Nanobody substitutions against a DUF5043 domain-containing protein

The target was a DUF5043 domain-containing protein from uncultured Alistipes sp.

Target sequence: NRNVEPQPHTDMKRLVILCGLLLAVAGYGQTPDPVTNYYAKDGTVSATDGTVYCIDGADSPTITICNAENRYTAADASSSLYYKDGRRLETLEEYGRVDGAVADQEAFTRIFRDMFTDEQIVALRNLRLPLAVGCAVNPEDGVQLEVSFVIGNYPELTSLSPDFYRTLEKRLKEEVRWNVNDFAKQLKYMFGLTVLNFRKLPLTSELHQIKPGLGRNDRNLNQGEDVGSFH

Starting nanobody, numbered sequentially: QVQLQESGGGLVQAGGSLRLSCAASGRTIDKYGVGWYRQAPGKERELVATIRRYDITNYADSVRGRFTIARDNAKNTVYLQMNSLNPEDTAVYYCNAVRFDILTGIVDEYWGQGTQVTVSS

Predicted structure:
């Protein structure tokens, strides 16, 4: 039952029936069965290929899922940036000079559209900060060296297995490239942050309706791109 | 607030061993990444070894196989076992504890005061 707006002078019997149907759908559209939470405790979980993820924030509104081999984007690693000659970036001015963006927004968007069903995307649209992707980028070729996830502590995301995030991690590292500015190319690596806005992610069922230029690299999807704020 | 106190430095002959300790007070550091850094006069501070949650460790190439980092969360302390020391290991050694929130960019970072290690030939 889609959103039917009752007329101001709608018959009370019809309104009661419609309200009953709307309440039943709205109040009980979620599954009644228990849902697995793969990230219920801080610690480690493993994908079936042996990849180990460190889980941090299991009792918090957001949970970090981080490949145990990640050196730069882990919650317990140094957040410093370094020039190629080994000097550390020290000032806010230096950090403010780092800039970049995902080179091919359609390739980025396609990854998420492929990884989530239309039903999952719709469910995620109503959640606050459901998914963010942090990365460390090699400035020479724009490759993502590391990818880490911050998920909202919602069943829609905590019920997704480590294999789901492993597949997503692999696709992001393989298929996403960054364009970076000349200053960033003087560094050993730089950071990127993308906060996903599922309201702007077109459904697969909507592809024939997509206007050119929508669903591209949205500056909203790359919120927190000011790498200097990490310090 | 966390305070870090290094100890265990001193003078040692080449080929010898030392064990550095980094004791934390004020807050447990079991969720922090802890590292040992060193700085010789006139040189930049360099990473020696790190230990992350779940005993994930990393070592600089110059110390791999000779140094071992270990964490004792019950004592809120991290150790650096330094074996087969040579004069090039002479430096002030600093302990660092860090926690980083990639979503907000907030860094919670603490440094100790340093402890001198001198390796004589």
């Amino acid at each position: 039952n889609r959103n039917v707006e009752p007329q101001p002078h709608t018959d009370m019997k019809r309104l009661v029936i419609l309200c009953g149907l709307l309440l039943a759908v709205a109040g009980y559209g979620q599954t009644p069965d228990p849902v697995t939470n793969y990230y219920a405790k801080d610690g480690t979980v493993s994908a079936t290929d042996g990849t180990v993820y460190c889980i941090d924030g299991a009792d918090s509104p957001t949970i970090t899922i981080c490949n145990a081999e990640n050196r730069y984007t882990a919650a317990d690693a140094s957040s410093s940036l370094y020039y190629k000659d080994g000097r550390r970036l020290e000032t806010l001015e230096e950090y403010g000079r780092v800039d970049g963006a995902v080179a091919d927004q359609e390739a980025f968007t396609r990854i998420f559209r492929d990884m989530f069903t239309d039903e999952q995307i719709v469910a995620l649209r109503n959640l606050r900060l459901p998914l963010a992707v942090g990365c460390a980028v090699n400035p020479e070729d724009g490759v993502q060296l590391e990818v880490s996830f911050v998920i909202g502590n919602y069943p829609e995301l905590t019920s997704l297995s480590p294999d789901f995030y492993r597949t997503l991690e692999k696709r992001l590292k393989e298929e996403v490239r960054w364009n970076v500015n000349d200053f960033a190319k003087q560094l050993k690596y730089m950071f990127g942050l993308t906060v996903l806005n599922f309201r702007k992610l077109p459904l697969t069922s909507e592809l024939h309706q997509i206007k050119p230029g929508l669903g591209r690299n949205d500056r909203n999807l790359n919120q927190g791109e000011d790498v200097g704020s990490f310090h | 607030q966390v305070q870090l106190q290094e100890s265990g430095g001193g003078l040692v002959q080449a080929g010898g061993s030392l064990r550095l300790s980094c004791a934390a007070s004020g807050r447990t550091i079991d969720k922090y990444g802890v590292g040992w850094y060193r700085q010789a006069p006139g040189k930049e501070r360099e990473l020696v070894a790190t230990i992350r949650r779940y005993d994930i460790t990393n070592y600089a190439d110059s110390v791999r196989g000779r140094f071992t980092i270990a964490r004792d969360n019950a004592k809120n302390t991290v150790y650096l076992q330094m074996n087969s020391l040579n004069p090039e290991d002479t430096a002030v050694y600093y302990c660092n504890a860090v926690r980083f929130d990639i979503l907000t960019g907030i860094v919670d970072e603490y440094w100790g005061q340093g402890t001198q290690v001198t390796v004589s030939s």

All structures and binding outcomes here were computed rather than measured.

Trial 1 made F100M/G105F in CDR3 of the starting design, the first template. Binder Phe100 had packed against target Ser79 and Phe230, with a backbone hydrogen bond to Ala75, while Gly105 only grazed Phe230. Predicted binding by the variant surpassed that of the template, which it replaced. Met100 kept the hydrogen bond and lay against target Thr73 and Ser79, and Phe105 reached Phe191 and Gly192. Binder Ile102 traded target Gly134 for Ala74 and Val150. Burying more nonpolar surface probably helped, though neither substitution could be credited alone.

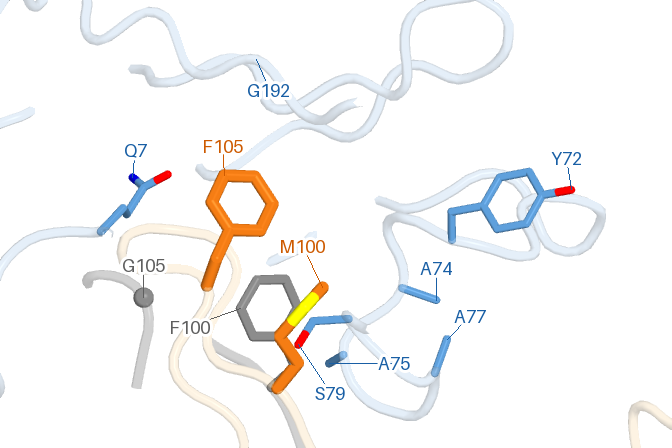
F100M/G105F near target Ala75, Ser79 and Gly192, with old side chains in gray, new ones in orange and target residues in blue. Throughout, dashed lines are the polar contacts of just the one model drawn; some don't hold up in repeat predictions, and the text doesn't count them.

Trial 2 made G33A in CDR1, where the template's glycine lightly touched target Asp76. The substitution was predicted to weaken the interaction greatly and was dropped. No reliable pose emerged. Even a methyl group may have crowded Asp76, or the loop may have needed glycine's backbone freedom.

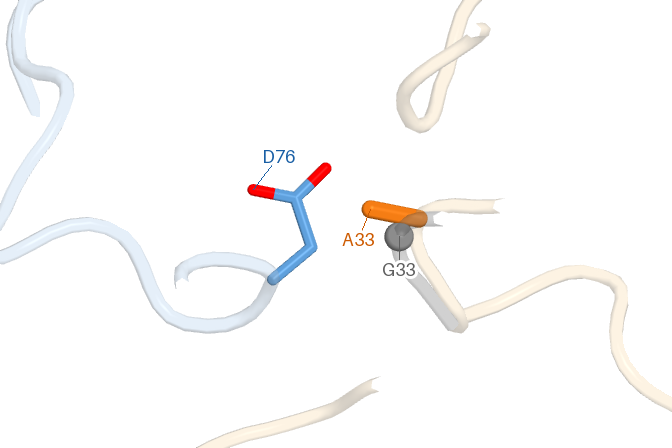
G33A beside target Asp76.

Trial 3 made I102T/L103V in CDR3. Binder Ile102 had rested on target Thr73, Ala74 and Val150, and Leu103 also on Val150. With the pair introduced, predicted affinity fell sharply, and the template stood. The variant could not be placed with confidence. Both side chains were smaller and threonine was more polar, so they probably covered this patch less well, although their separate effects were unknown.

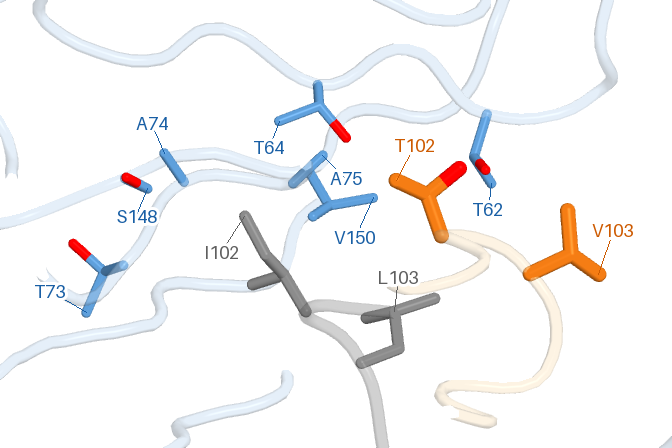
I102T/L103V laid onto the template's pose, near target Thr73, Ala74 and Val150.

Trial 4 made M100L, at the binder methionine that touched target Thr73 and Ser79 and hydrogen-bonded to the Ala75 backbone. The variant was expected to bind less avidly than the template and was set aside. Its pose was uncertain. Leucine is also nonpolar, so the difference may have lain in shape, its branched side chain adapting less readily than methionine's flexible one.

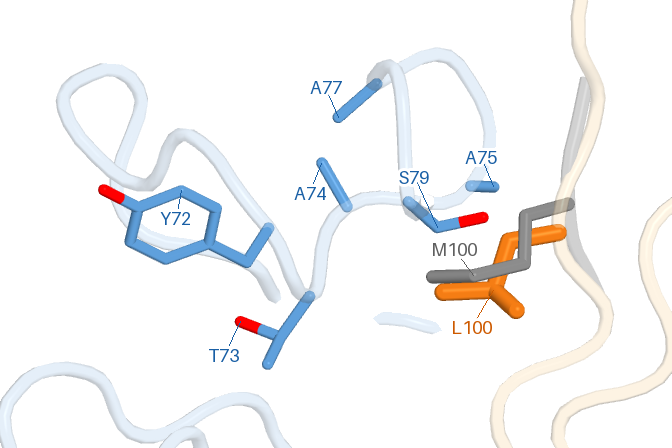
M100L near target Thr73, Ala75 and Ser79.

Trial 5 made Y32R/G33R in CDR1, where both original residues had only brushed target Asp76. The pair badly hurt predicted binding and was not kept. No dependable pose was found, even though arginine can pair with aspartate. Given the alanine result, bulk at position 33 was a plausible cause, but a contribution from Y32R could not be excluded.

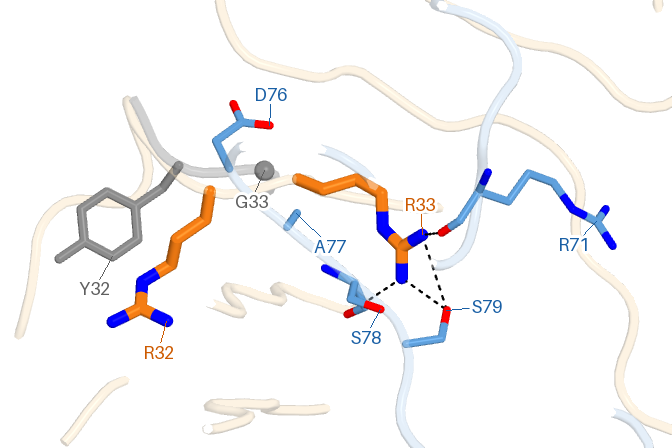
Y32R/G33R near target Arg71, Asp76 and Ser78.

Trial 6 made R52Y in CDR2. Binder Arg52 had packed against target Asp76, formed a salt bridge with it, and hydrogen-bonded to the backbone of Ala68 and Asn70. The substitution produced much weaker modelled binding, leaving the template unchanged. The variant had no convincing pose. A neutral ring probably could not replace a charged group that served both an acid and the nearby backbone.

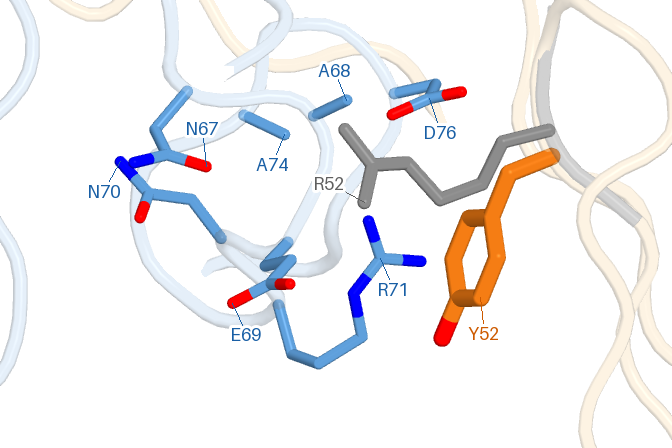
R52Y near target Ala68, Asn70 and Asp76.

Trial 7 made V107A in CDR3, where the valine had packed against target Ser79. Predicted binding by this variant exceeded that of the template, and it became the new template. Ala107 still touched Ser79, while binder Phe105 gained contacts with target Thr73 and Gly134. The smaller side chain may have let the loop settle so that its aromatic ring fitted more closely.

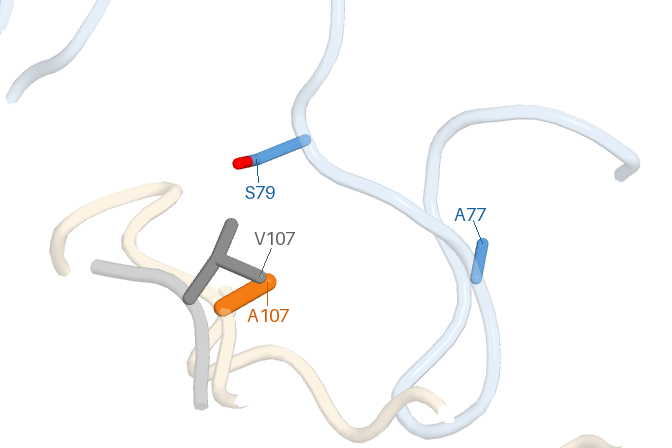
V107A beside target Ala77 and Ser79.

Trial 8 made L103Q, at the CDR3 leucine resting on target Val150. The substitution was predicted to weaken the interaction and was discarded. Gln103 still reached Val150, so contact alone did not explain the loss. A polar amide was probably a poorer partner for valine than leucine's hydrocarbon had been.

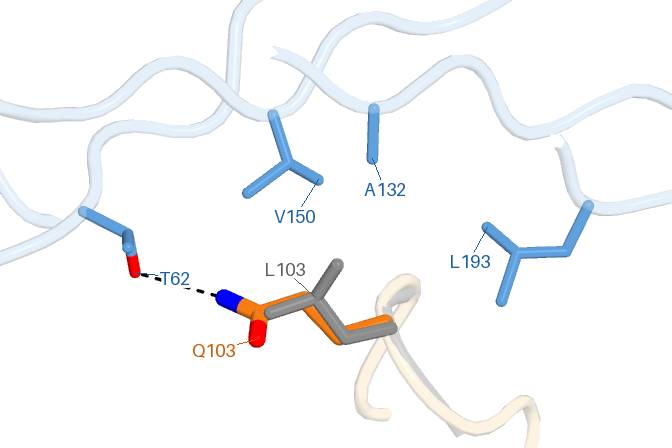
L103Q near target Ala132, Val150 and Leu193.

Trial 9 made M100F/E109D in CDR3. Binder Met100 had contacted target Thr73, Ala75 and Ser79, and Glu109 had formed a salt bridge with Arg88. With these substitutions, computed affinity fell, so the template was retained. Asp109 preserved the salt bridge, and Phe100 kept the Ala75 hydrogen bond and Ser79 contact while exchanging Thr73 for Phe191. However, binder Ile102 lost target Ala74 and Val150, and Phe105 lost Thr73. The restored ring may have disturbed its neighbors' packing, though the shorter acid could also have pulled on the loop.

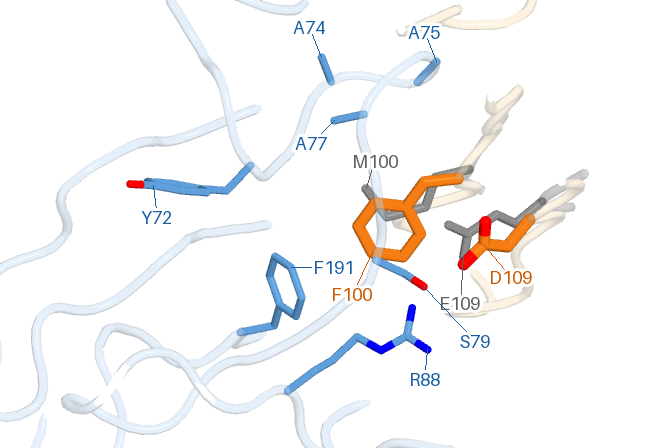
M100F/E109D near target Ala75, Ser79, Arg88 and Phe191.

Trial 10 made T104H in CDR3, where the threonine had made only glancing contact with target Phe230. The variant was expected to bind far less avidly than the template and was not carried forward. His104 had no consistent contact with the target. The contacts did not explain so large a loss; threonine may have helped to shape the loop.

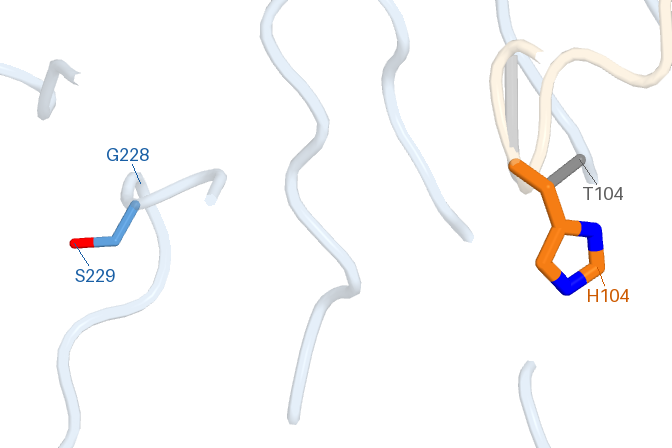
T104H near target Gly228 and Ser229.

Trial 11 made M100D, again replacing the binder methionine that lay along target Thr73, Ala75 and Ser79. The substitution severely hurt predicted binding and was dropped. No trustworthy pose was obtained. Aspartate offered little nonpolar surface and would have put a negative charge near target Asp76, probably a greater cost than the imperfect shape of leucine.

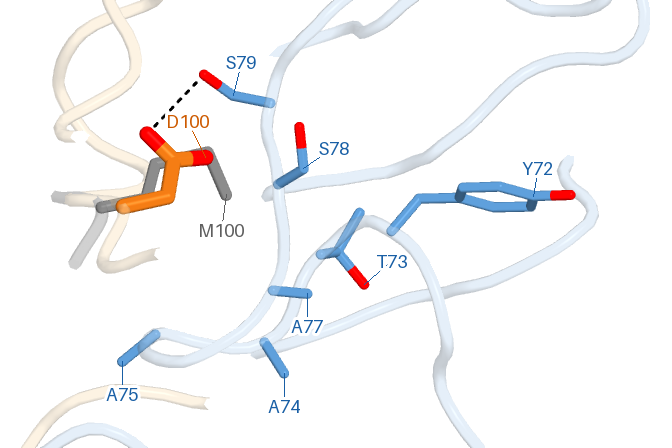
M100D near target Thr73, Ala75 and Ser79.

Trial 12 made Y54F in CDR2. Binder Tyr54 had packed against target Gly43, Thr44 and Cys54 and hydrogen-bonded to the Gly43 backbone. The substitution produced tighter modelled binding, and the variant became the template. Phe54 gave up the hydrogen bond but kept the packing and extended it to target Asp42, against which binder Arg53 now packed too. The ring apparently mattered more than the hydroxyl, whose removal may have allowed a closer fit.

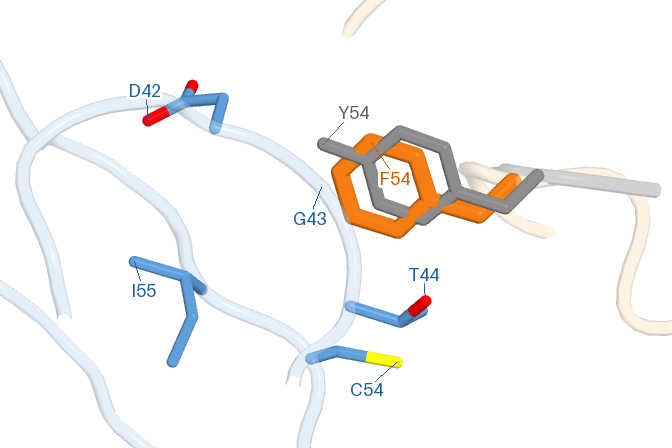
Y54F near target Asp42, Gly43, Thr44 and Cys54.

Trial 13 made R52Y on this template, in which binder Arg52 packed and paired with target Asp76 and hydrogen-bonded to the Asn70 backbone. Predicted binding trailed far behind that of the template, which was kept. Tyr52 lay against target Arg71 and Asp76 in a shifted pose, without the arginine's polar bonds. Binder Arg53 also lost its salt bridge and packing with target Asp42, and Ile56 lost Ala68. This suggested that Arg52 helped hold the rest of CDR2 in place.

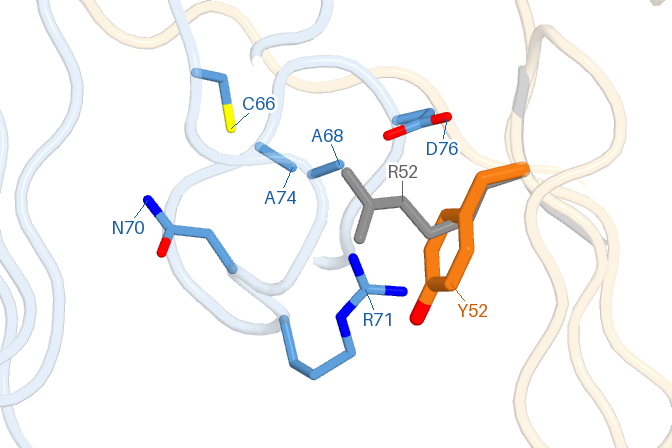
R52Y near target Asn70, Arg71 and Asp76.

Trial 14 made F54N, at the CDR2 ring covering target Asp42, Gly43, Thr44 and Cys54. The substitution was predicted to weaken the interaction greatly and was not adopted. Asn54 restored a hydrogen bond to the Gly43 backbone but packed only against Gly43 and Cys54. Elsewhere, binder Ile56 lost target Ala68, while Arg53 gained packing with Asp56, and Met100 and Ile102 with Thr73. Those gains apparently could not make up for the ring's broad surface. With both tyrosine and asparagine faring worse than phenylalanine, aromatic packing seemed to count for more here than the hydrogen bond.

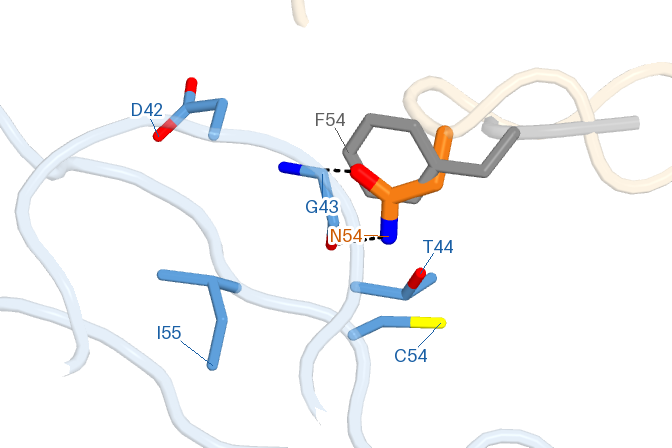
F54N near target Asp42, Gly43, Thr44 and Cys54.

The best design overall came from trial 12 and carried Y54F/F100M/G105F/V107A. It had a confidently modelled interface and was predicted to bind far better than the starting nanobody.

Final sequence: QVQLQESGGGLVQAGGSLRLSCAASGRTIDKYGVGWYRQAPGKERELVATIRRFDITNYADSVRGRFTIARDNAKNTVYLQMNSLNPEDTAVYYCNAVRMDILTFIADEYWGQGTQVTVSS

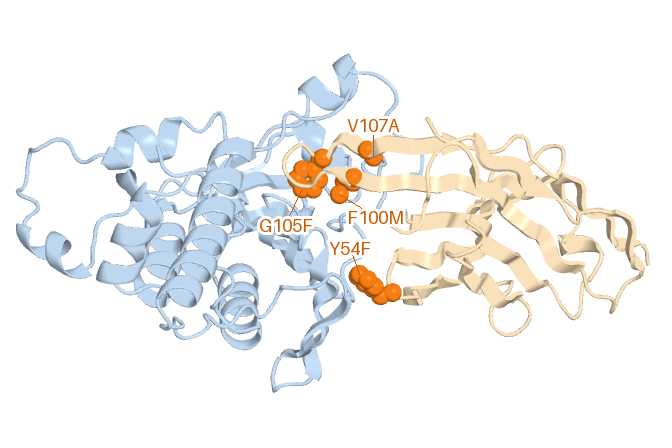
The whole final complex, with the target in pale blue, the binder in pale orange and side chains differing from the start as orange spheres.

Against this target, the predictions favored positive charge facing its aspartates and well-fitted nonpolar side chains alongside. In CDR2, binder Arg52 was needed opposite target Asp76 and the Asn70 backbone, and phenylalanine suited position 54, over target Asp42 to Thr44 and Cys54. Binder Arg53 paired with target Asp42 and Asp56, Arg99 also paired with Asp56, and Ile56 and Val98 added packing, though none of these four was varied. In CDR3, the favored set was flexible Met100 by target Ala75 and Ser79, hydrophobic Ile102 and Leu103 on Val150, aromatic Phe105 against Thr73, Gly134 and Phe191, and a small alanine at position 107.

The predictions argued against adding a side chain to binder Gly33, exchanging Arg52 for tyrosine, or giving up the ring at position 54 for a hydrogen bond. They also disfavored leucine or aspartate at 100, shrinking 102 and 103 together, a polar amide at 103, and histidine in place of Thr104. Light contact with the target did not make a position safe to change.